The starting design was a nanobody (VHH) modelled against an ACT domain-containing protein from Eubacteriales.

Target sequence: MIKQVSVFLENKKGRLSEALEILHKNDINLRSLTIAETTDYGILRLIPNKPEQAAEKLKEAGFVVNQTKVLAIEVNDSPGSMLTVIKGLSMSDIDIEYSYCCLPVHEHKVVIILKVSDSEKAIELLRQSSCAKLIEAEAFA

Starting design: EVQLVESGGGLVQAGESLRLSCAASGSISNIIFMGWYRQPPGKQREGVAAIILNKRLSYAESVKGRFAISKANAKNTVYLQMNSLRPEDTAVYYCKVSTLDDEYWGQGTQVTVSS

This is the structural model for those sequences.
């Protein structure tokens, strides 16, 4: 599994830019970024190359921040590849709580971030899969 | 396995009051949101009242001045005081607690306000 950095965003102008500026000043690259919004606030989800340092620097700047373990899987960049993985997880009663794209590691591949209901079971299934490869933190360094 | 349990619902006459409570079965750390939602018959679930970052209060316009949200810090319990109830407040009421990582919902409690 890899570490996602989750950041609370108030509905204030410039908070996203402020967070990204802090990461830039500390030479931290992002492999992925997404925002999960509710009516009153947003949650910024980041895959940084230096997750511990990113969380630390954002906390020092006054952000509410956490680190979350998520799965990163590599699949072929072809039709049906992601569907095969999703069907396999669903057939084993594993819910996908959310997913988003991440920068690829290899040509003709895509990396998908998954937060699932049962990570241990999902890892077992994915290790047996011929269609998907688990990506570890070292690949993003 | 933390669960939220709502209580305090029931049948009341218009103009009366009810107090809903929602308690967690275990400890939830780093709460960013606690709130109440409701689903009127045949309608979509809508927000009612919320506490954001343990200090900012938010209310739906239709309940301002009649409803008050509050919390008990030591037990992660959230309350909804509902005064001057109207028939249009009839709904299943749900509590929600969120962290940066997780979202918890209660099973709902029925509030019915008769004219």
């Amino acid at each position: 599994m890899i570490k996602q950095v989750s950041v609370f965003l108030e509905n204030k102008k410039g908070r996203l830019s402020e967070a990204l500026e802090i990461l830039h000043k500390n030479d931290i690259n992002l492999r992925s970024l997404t925002i999960a919004e509710t009516t009153d606030y947003g949650i910024l989800r980041l895959i940084p190359n230096k997750p511990e340092q990113a969380a630390e620097k954002l906390k020092e700047a006054g952000f509410v921040v956490n680190q979350t373990k998520v799965l990163a899987i590599e699949v072929n960049d072809s039709p049906g590849s992601m569907l095969t993985v999703i069907k396999g997880l669903s057939m084993s009663d594993i819910d996908i709580e959310y997913s988003y794209c991440c920068l690829p590691v290899h040509e003709h591949k895509v990396v998908i971030i998954l937060k699932v209901s049962d990570s241990e079971k999902a890892i077992e299934l994915l290790r047996q899969s011929s269609c998907a490869k688990l990506i570890e933190a070292e690949a993003f360094a | 396995e933390v669960q939220l349990v709502e209580s305090g619902g029931g049948l009341v006459q218009a103009g009366e009051s009810l107090r809903l409570s929602c308690a967690a079965s275990g400890s939830i750390s780093n709460i960013i949101f606690m709130g109440w939602y409701r689903q009127p018959p045949g309608k979509q679930r809508e927000g009612v009242a919320a506490i954001i970052l343990n200090k900012r209060l938010s209310y739906a316009e239709s309940v301002k001045g009649r409803f008050a949200i509050s919390k008990a810090n030591a037990k992660n319990t959230v309350y909804l005081q509902m005064n001057s109830l109207r028939p249009e407040d009839t709904a299943v009421y749900y509590c929600k607690v969120s962290t940066l990582d997780d979202e918890y919902w209660g099973q709902g409690t029925q509030v019915t306000v008769s004219s």

Residues are numbered sequentially along each chain, without an antibody numbering scheme. In CDR3, L100 lay against the target's S6, F8, I43 and V64 to N66, a patch formed mostly by strands. Beside it, D101 hydrogen-bonded to target N66 and T68, while D102 sat near the like charge of target E97. From CDR1 and CDR2, I32, F33, I52 and L53 together covered target F8 and the loop residues D40 and Y41, and R56 formed a salt bridge with target E10.

All structures and outcomes here were computed, and none was confirmed by experiment. Each round mutated the best design so far, called the template, and was compared with it.

## Round 1: positions 55 and 100

Following K55G in CDR2 and L100F in CDR3, predicted binding to the target was enhanced. Position 55 had no stable contact in either form. F100 kept most of the leucine's packing, added target V7 in place of V65, and made a backbone hydrogen bond to target R45. Binder D101 traded its hydrogen bond with target N66 for one with Y98, and R56 lost its salt bridge. The larger, flat ring may fill the strand patch better, although it was not tested alone. This variant became the template.

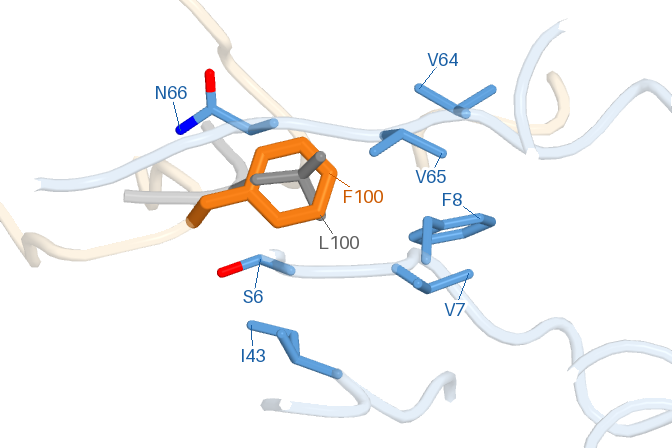
L100F beside target S6, V7, F8, I43 and V64 to N66, with the old side chain gray, the new one orange and target residues blue. In every panel, a dashed line is a polar contact in that particular model; the text goes by what most predictions agree on, which may be fewer bonds.

## Round 2: positions 33 and 53

Consider F33T in CDR1 with L53V in CDR2, which left predicted binding about the same. T33 still touched target Y41, and V53 kept target F8 while losing V64. Binder N30 gained contact with target N66, and F100 with V65. Smaller side chains appeared tolerable at both positions, but the template was unchanged.

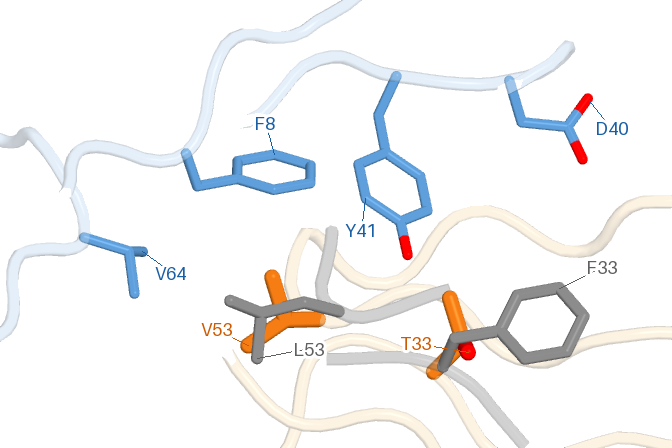
L53V and F33T with target F8, D40, Y41 and V64.

## Round 3: positions 101 and 102

All told, the CDR3 variant carrying D101G and D102T was predicted to bind much more weakly. It could not be placed reliably on the target. In the template, D101 hydrogen-bonded to target T68 and Y98 and lay against K115, interactions that a glycine has no side chain to reproduce. Any relief from removing the D102 charge near target E97 was evidently insufficient, and the template stood.

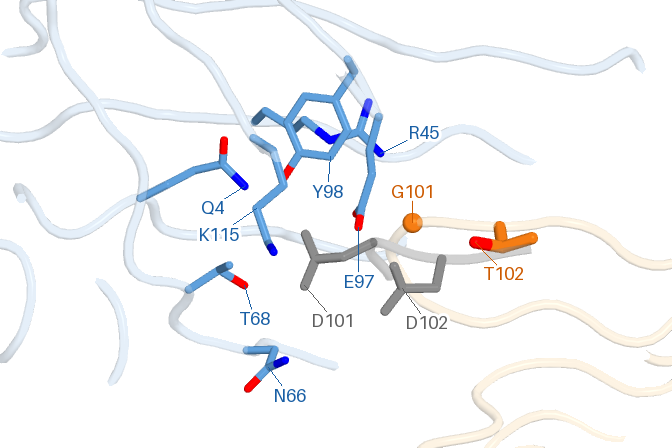
D101G and D102T with target R45, T68, E97, Y98 and K115.

## Round 4: positions 52 and 100

For I52N in CDR2 with F100S in CDR3, the computed change in binding was a large decrease. No dependable complex emerged. I52 had rested on target D40 and Y41, and F100 had covered the patch around target F8 and I43. Both replacements were polar, and serine is far smaller than phenylalanine, so lost hydrophobic packing was a plausible cause. Neither mutation was kept.

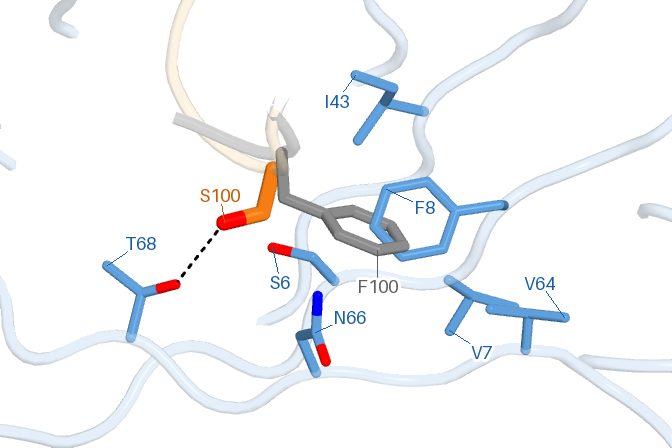
F100S with target S6, V7, F8, I43, V64 and N66.

## Round 5: positions 56 and 100

Following R56N in CDR2 and F100Y in CDR3, the binder was expected to bind far more weakly. Its position on the target became uncertain. R56 had hydrogen-bonded to the backbone of target D40, which the shorter asparagine might not reach. Tyrosine retained the ring at 100 but added a hydroxyl, which could be costly to bury near target F8 and I43. The two effects could not be separated, and the template was retained.

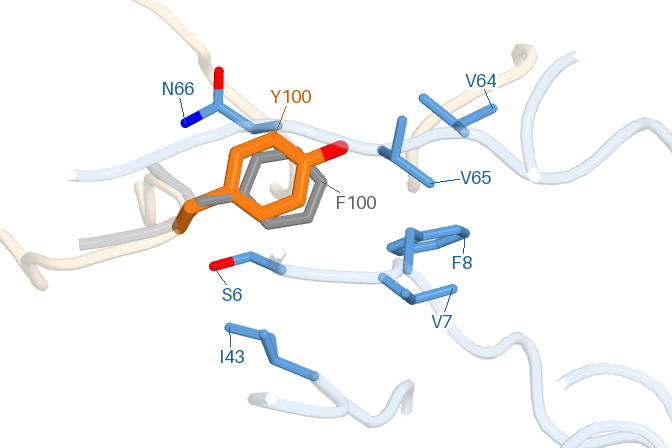
F100Y with target S6, V7, F8, I43 and V64 to N66.

## Round 6: positions 54 and 56

Following N54F and R56W, both in CDR2, modelled binding was reduced. The prediction did not settle on a binding mode. N54 had only grazed target E10, while R56 had bonded to the D40 backbone. Bulky aromatic residues may suit these acidic loop positions poorly, especially when the arginine's positive charge is lost as well. The pair was discarded.

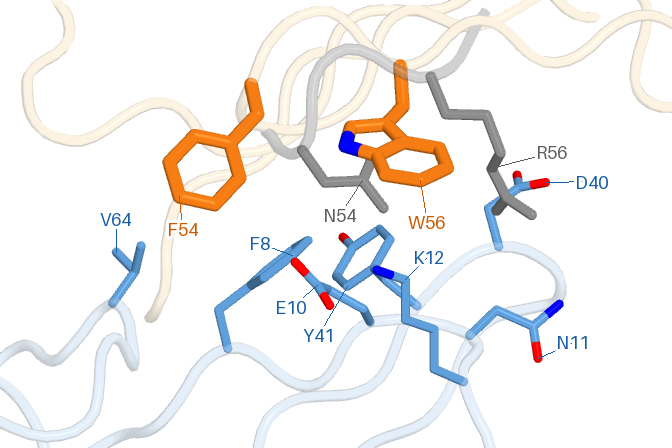
R56W and N54F with target F8, E10, D40 and Y41.

## Round 7: positions 53 and 56

Consider L53F with R56A in CDR2, which worsened predicted binding. F53 touched target V64 but no longer F8, and A56 lost the hydrogen bond to target D40. Binder I32 also left target Y41, and I52 left D40. A new hydrogen bond from binder Y37 to target D40 and contact between F100 and target V65 did not compensate. Together with rounds 5 and 6, this suggested a role for the arginine. The template stayed.

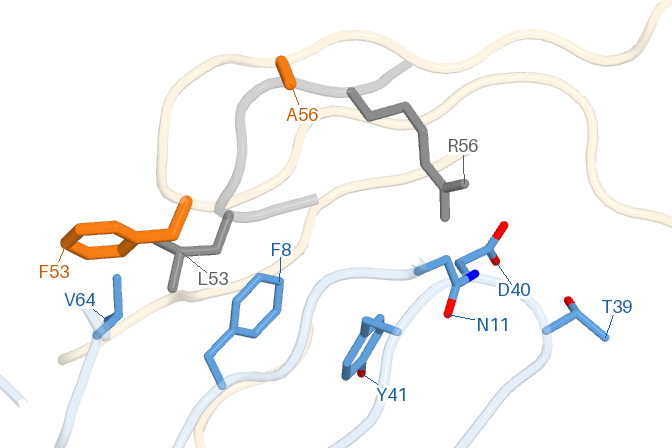
L53F and R56A with target F8, D40, Y41 and V64.

## Round 8: positions 33 and 101

All told, the variant with F33L in CDR1 and D101I in CDR3 bound far more weakly in the prediction. No trustworthy arrangement of the two chains was found. F33 had leaned on target Y41, but round 2 had tolerated a smaller residue there. D101I was therefore the likelier cause, since an isoleucine side chain cannot hydrogen-bond to target T68 or Y98. Neither change was carried forward.

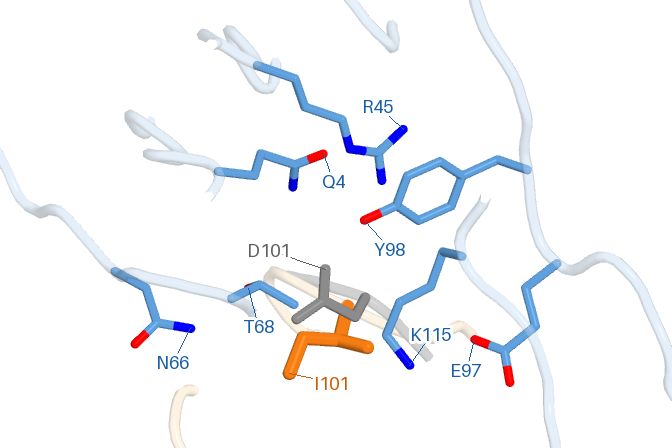
D101I with target R45, T68, Y98 and K115.

## Round 9: positions 30 and 101

For N30S in CDR1 with D101E in CDR3, the predicted change in binding was a decrease. Position 30 lost a marginal contact with target N66. E101 kept the hydrogen bonds to target T68 and Y98 and added a salt bridge with R45, but came close to the negatively charged E97.

The binder also shifted. Its F33, R56 and F100 gained target F8, E10 and V65, respectively, while I32 lost target Y41 and I43, and I52 lost D40. The longer acid may have displaced this packing, so the template was kept.

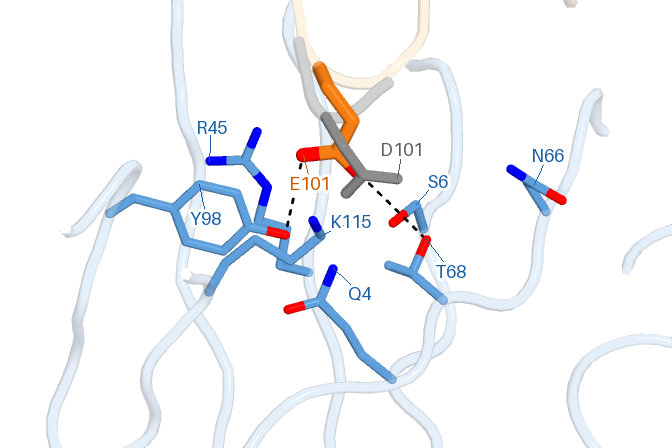
D101E with target R45, T68, Y98 and K115.

## Round 10: positions 33 and 58

Following F33E in CDR1 and S58K in CDR2, the binder was predicted to bind more strongly. E33 replaced packing against target Y41 with a hydrogen bond to it. K58 turned the serine's hydrogen bond with target D40 into a salt bridge and also lay against that residue. Both changes plausibly complemented this loop, with an acceptor for the tyrosine and a positive charge for the aspartate. Both entered the template.

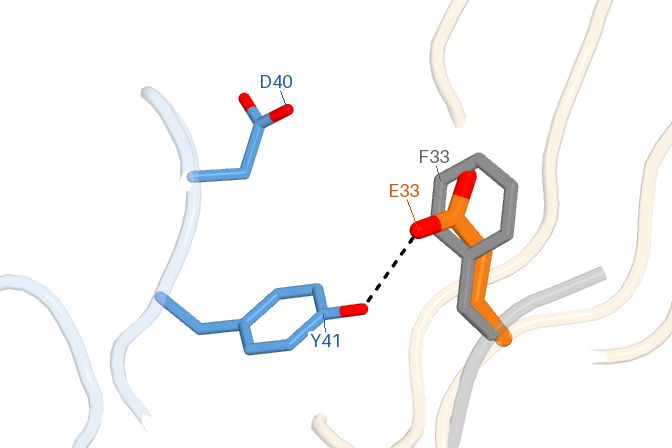
F33E with target D40 and Y41.

## Round 11: positions 53 and 102

Following L53V in CDR2 and D102N in CDR3, computed binding was enhanced. V53 again kept target F8 and gave up V64, while binder F100 gained target V65 and I52 lost D40. N102 hydrogen-bonded to target E97, where the aspartate had presented a like charge. Because L53V had been part of a neutral pair in round 2, replacing repulsion with a hydrogen bond was the likelier source of the gain. This design became the template.

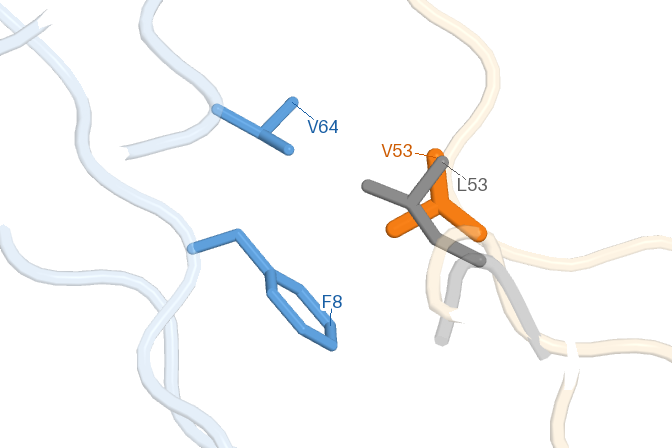
L53V with target F8 and V64.

## Round 12: positions 100 and 101

Consider F100L with D101L in CDR3, which greatly worsened predicted binding. The model could no longer dock the binder with confidence. The pair removed both the ring on the strand patch and the carboxylate bonded to target T68 and Y98. Leucine at 100 had supported a defined complex in the starting design, which pointed toward the loss of D101 as the larger problem. The template was unchanged.

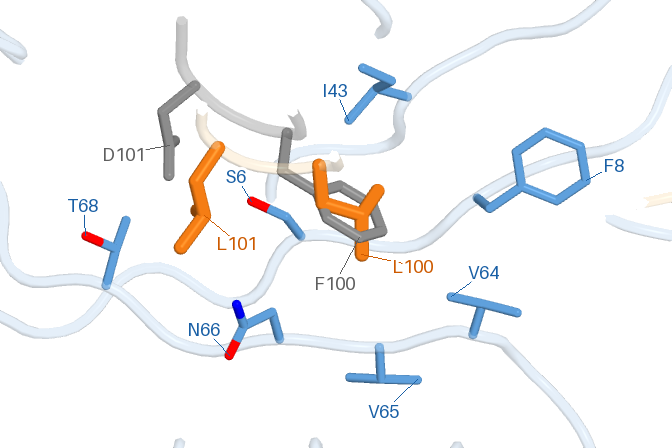
F100L and D101L with target S6, F8, I43, N66 and T68.

## Round 13: positions 99 and 102

All told, the CDR3 variant with T99V and N102H was expected to bind more weakly. T99 had only brushed target I43, and V99 made no persistent contact. H102 lost the hydrogen bond to target E97, and binder D101 lost contact with target K115. The imidazole may have lacked the geometry that let the asparagine amide reach E97. Both mutations were dropped.

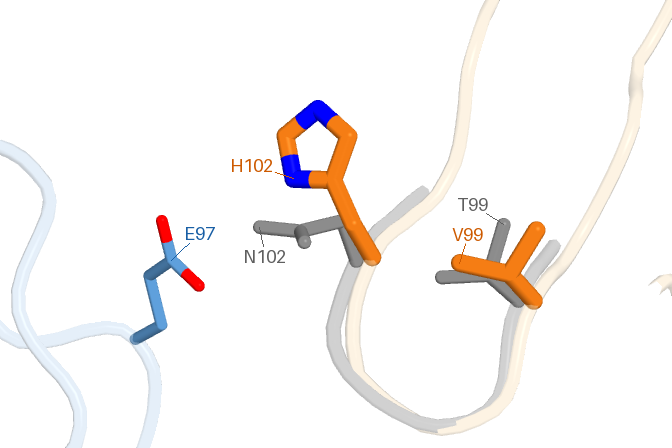
N102H and T99V with target E97.

## Round 14: positions 28 and 103

For I28T in CDR1 with E103S in CDR3, the modelled change in binding was an increase. Neither position touched the target consistently before or after, so the contacts did not explain the result. Both mutations joined the template.

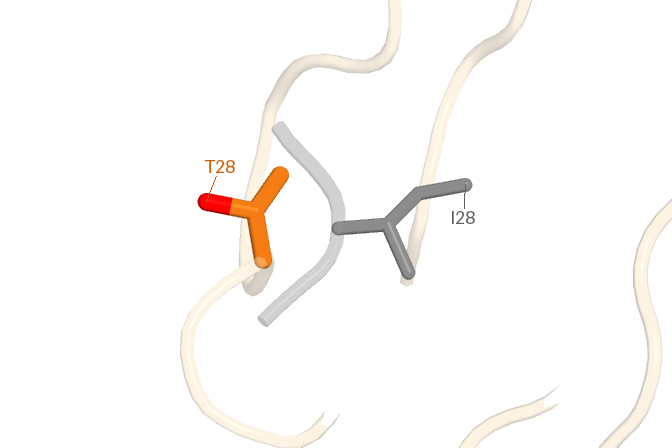
I28T, with no target residue close enough to be drawn.

## Round 15: positions 100 and 102

Following F100L and N102L in CDR3, the binder was predicted to bind more weakly. L100 touched the same target residues as the phenylalanine but lacked the backbone hydrogen bond to R45. L102 lay against target E97 without hydrogen-bonding to it. Binder I32 gained target F8, while D101 lost K115. Packing alone apparently did not replace the polar interactions, and the template was retained.

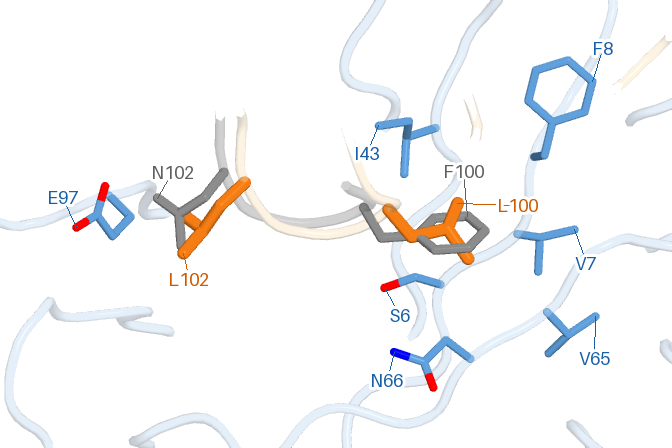
F100L and N102L with target S6, V7, F8, I43, V65, N66 and E97.

## The resulting design and the target's preferences

The best design was the template from round 14, carrying I28T, F33E, L53V, K55G, S58K, L100F, D102N and E103S. It was predicted to bind far better than the starting design, with moderate confidence in the interface.

Final design: EVQLVESGGGLVQAGESLRLSCAASGSTSNIIEMGWYRQPPGKQREGVAAIIVNGRLKYAESVKGRFAISKANAKNTVYLQMNSLRPEDTAVYYCKVSTFDNSYWGQGTQVTVSS

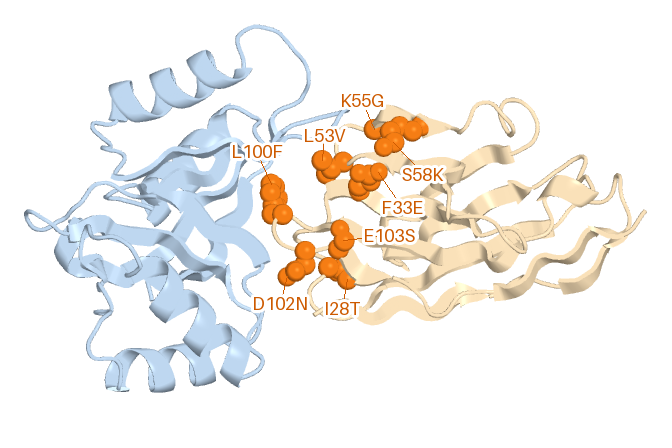
The whole final complex, with the target pale blue, the binder pale orange and side chains that differ from the start as orange spheres.

The predictions favored a CDR3 with three adjacent roles, although mutations always came in pairs and individual contributions remain inferred. Binder position 100 was best served by phenylalanine on the patch around target F8, I43 and V64 to N66. Position 101 favored a short acid, aspartate, hydrogen-bonded to target T68 and Y98. Position 102 favored a neutral amide that could bond to target E97.

Around target F8, D40 and Y41, the predictions favored aliphatic packing from binder I32, I52 and V53, a hydrogen bond from E33 to target Y41, and positive charges at binder 56 and 58, both of which formed salt bridges with target D40 in the final model. They argued against serine or tyrosine at binder 100, glycine, hydrophobic residues or a longer acid at 101, histidine or leucine at 102, and replacing R56. Negative charge close to target E97 also appeared best avoided.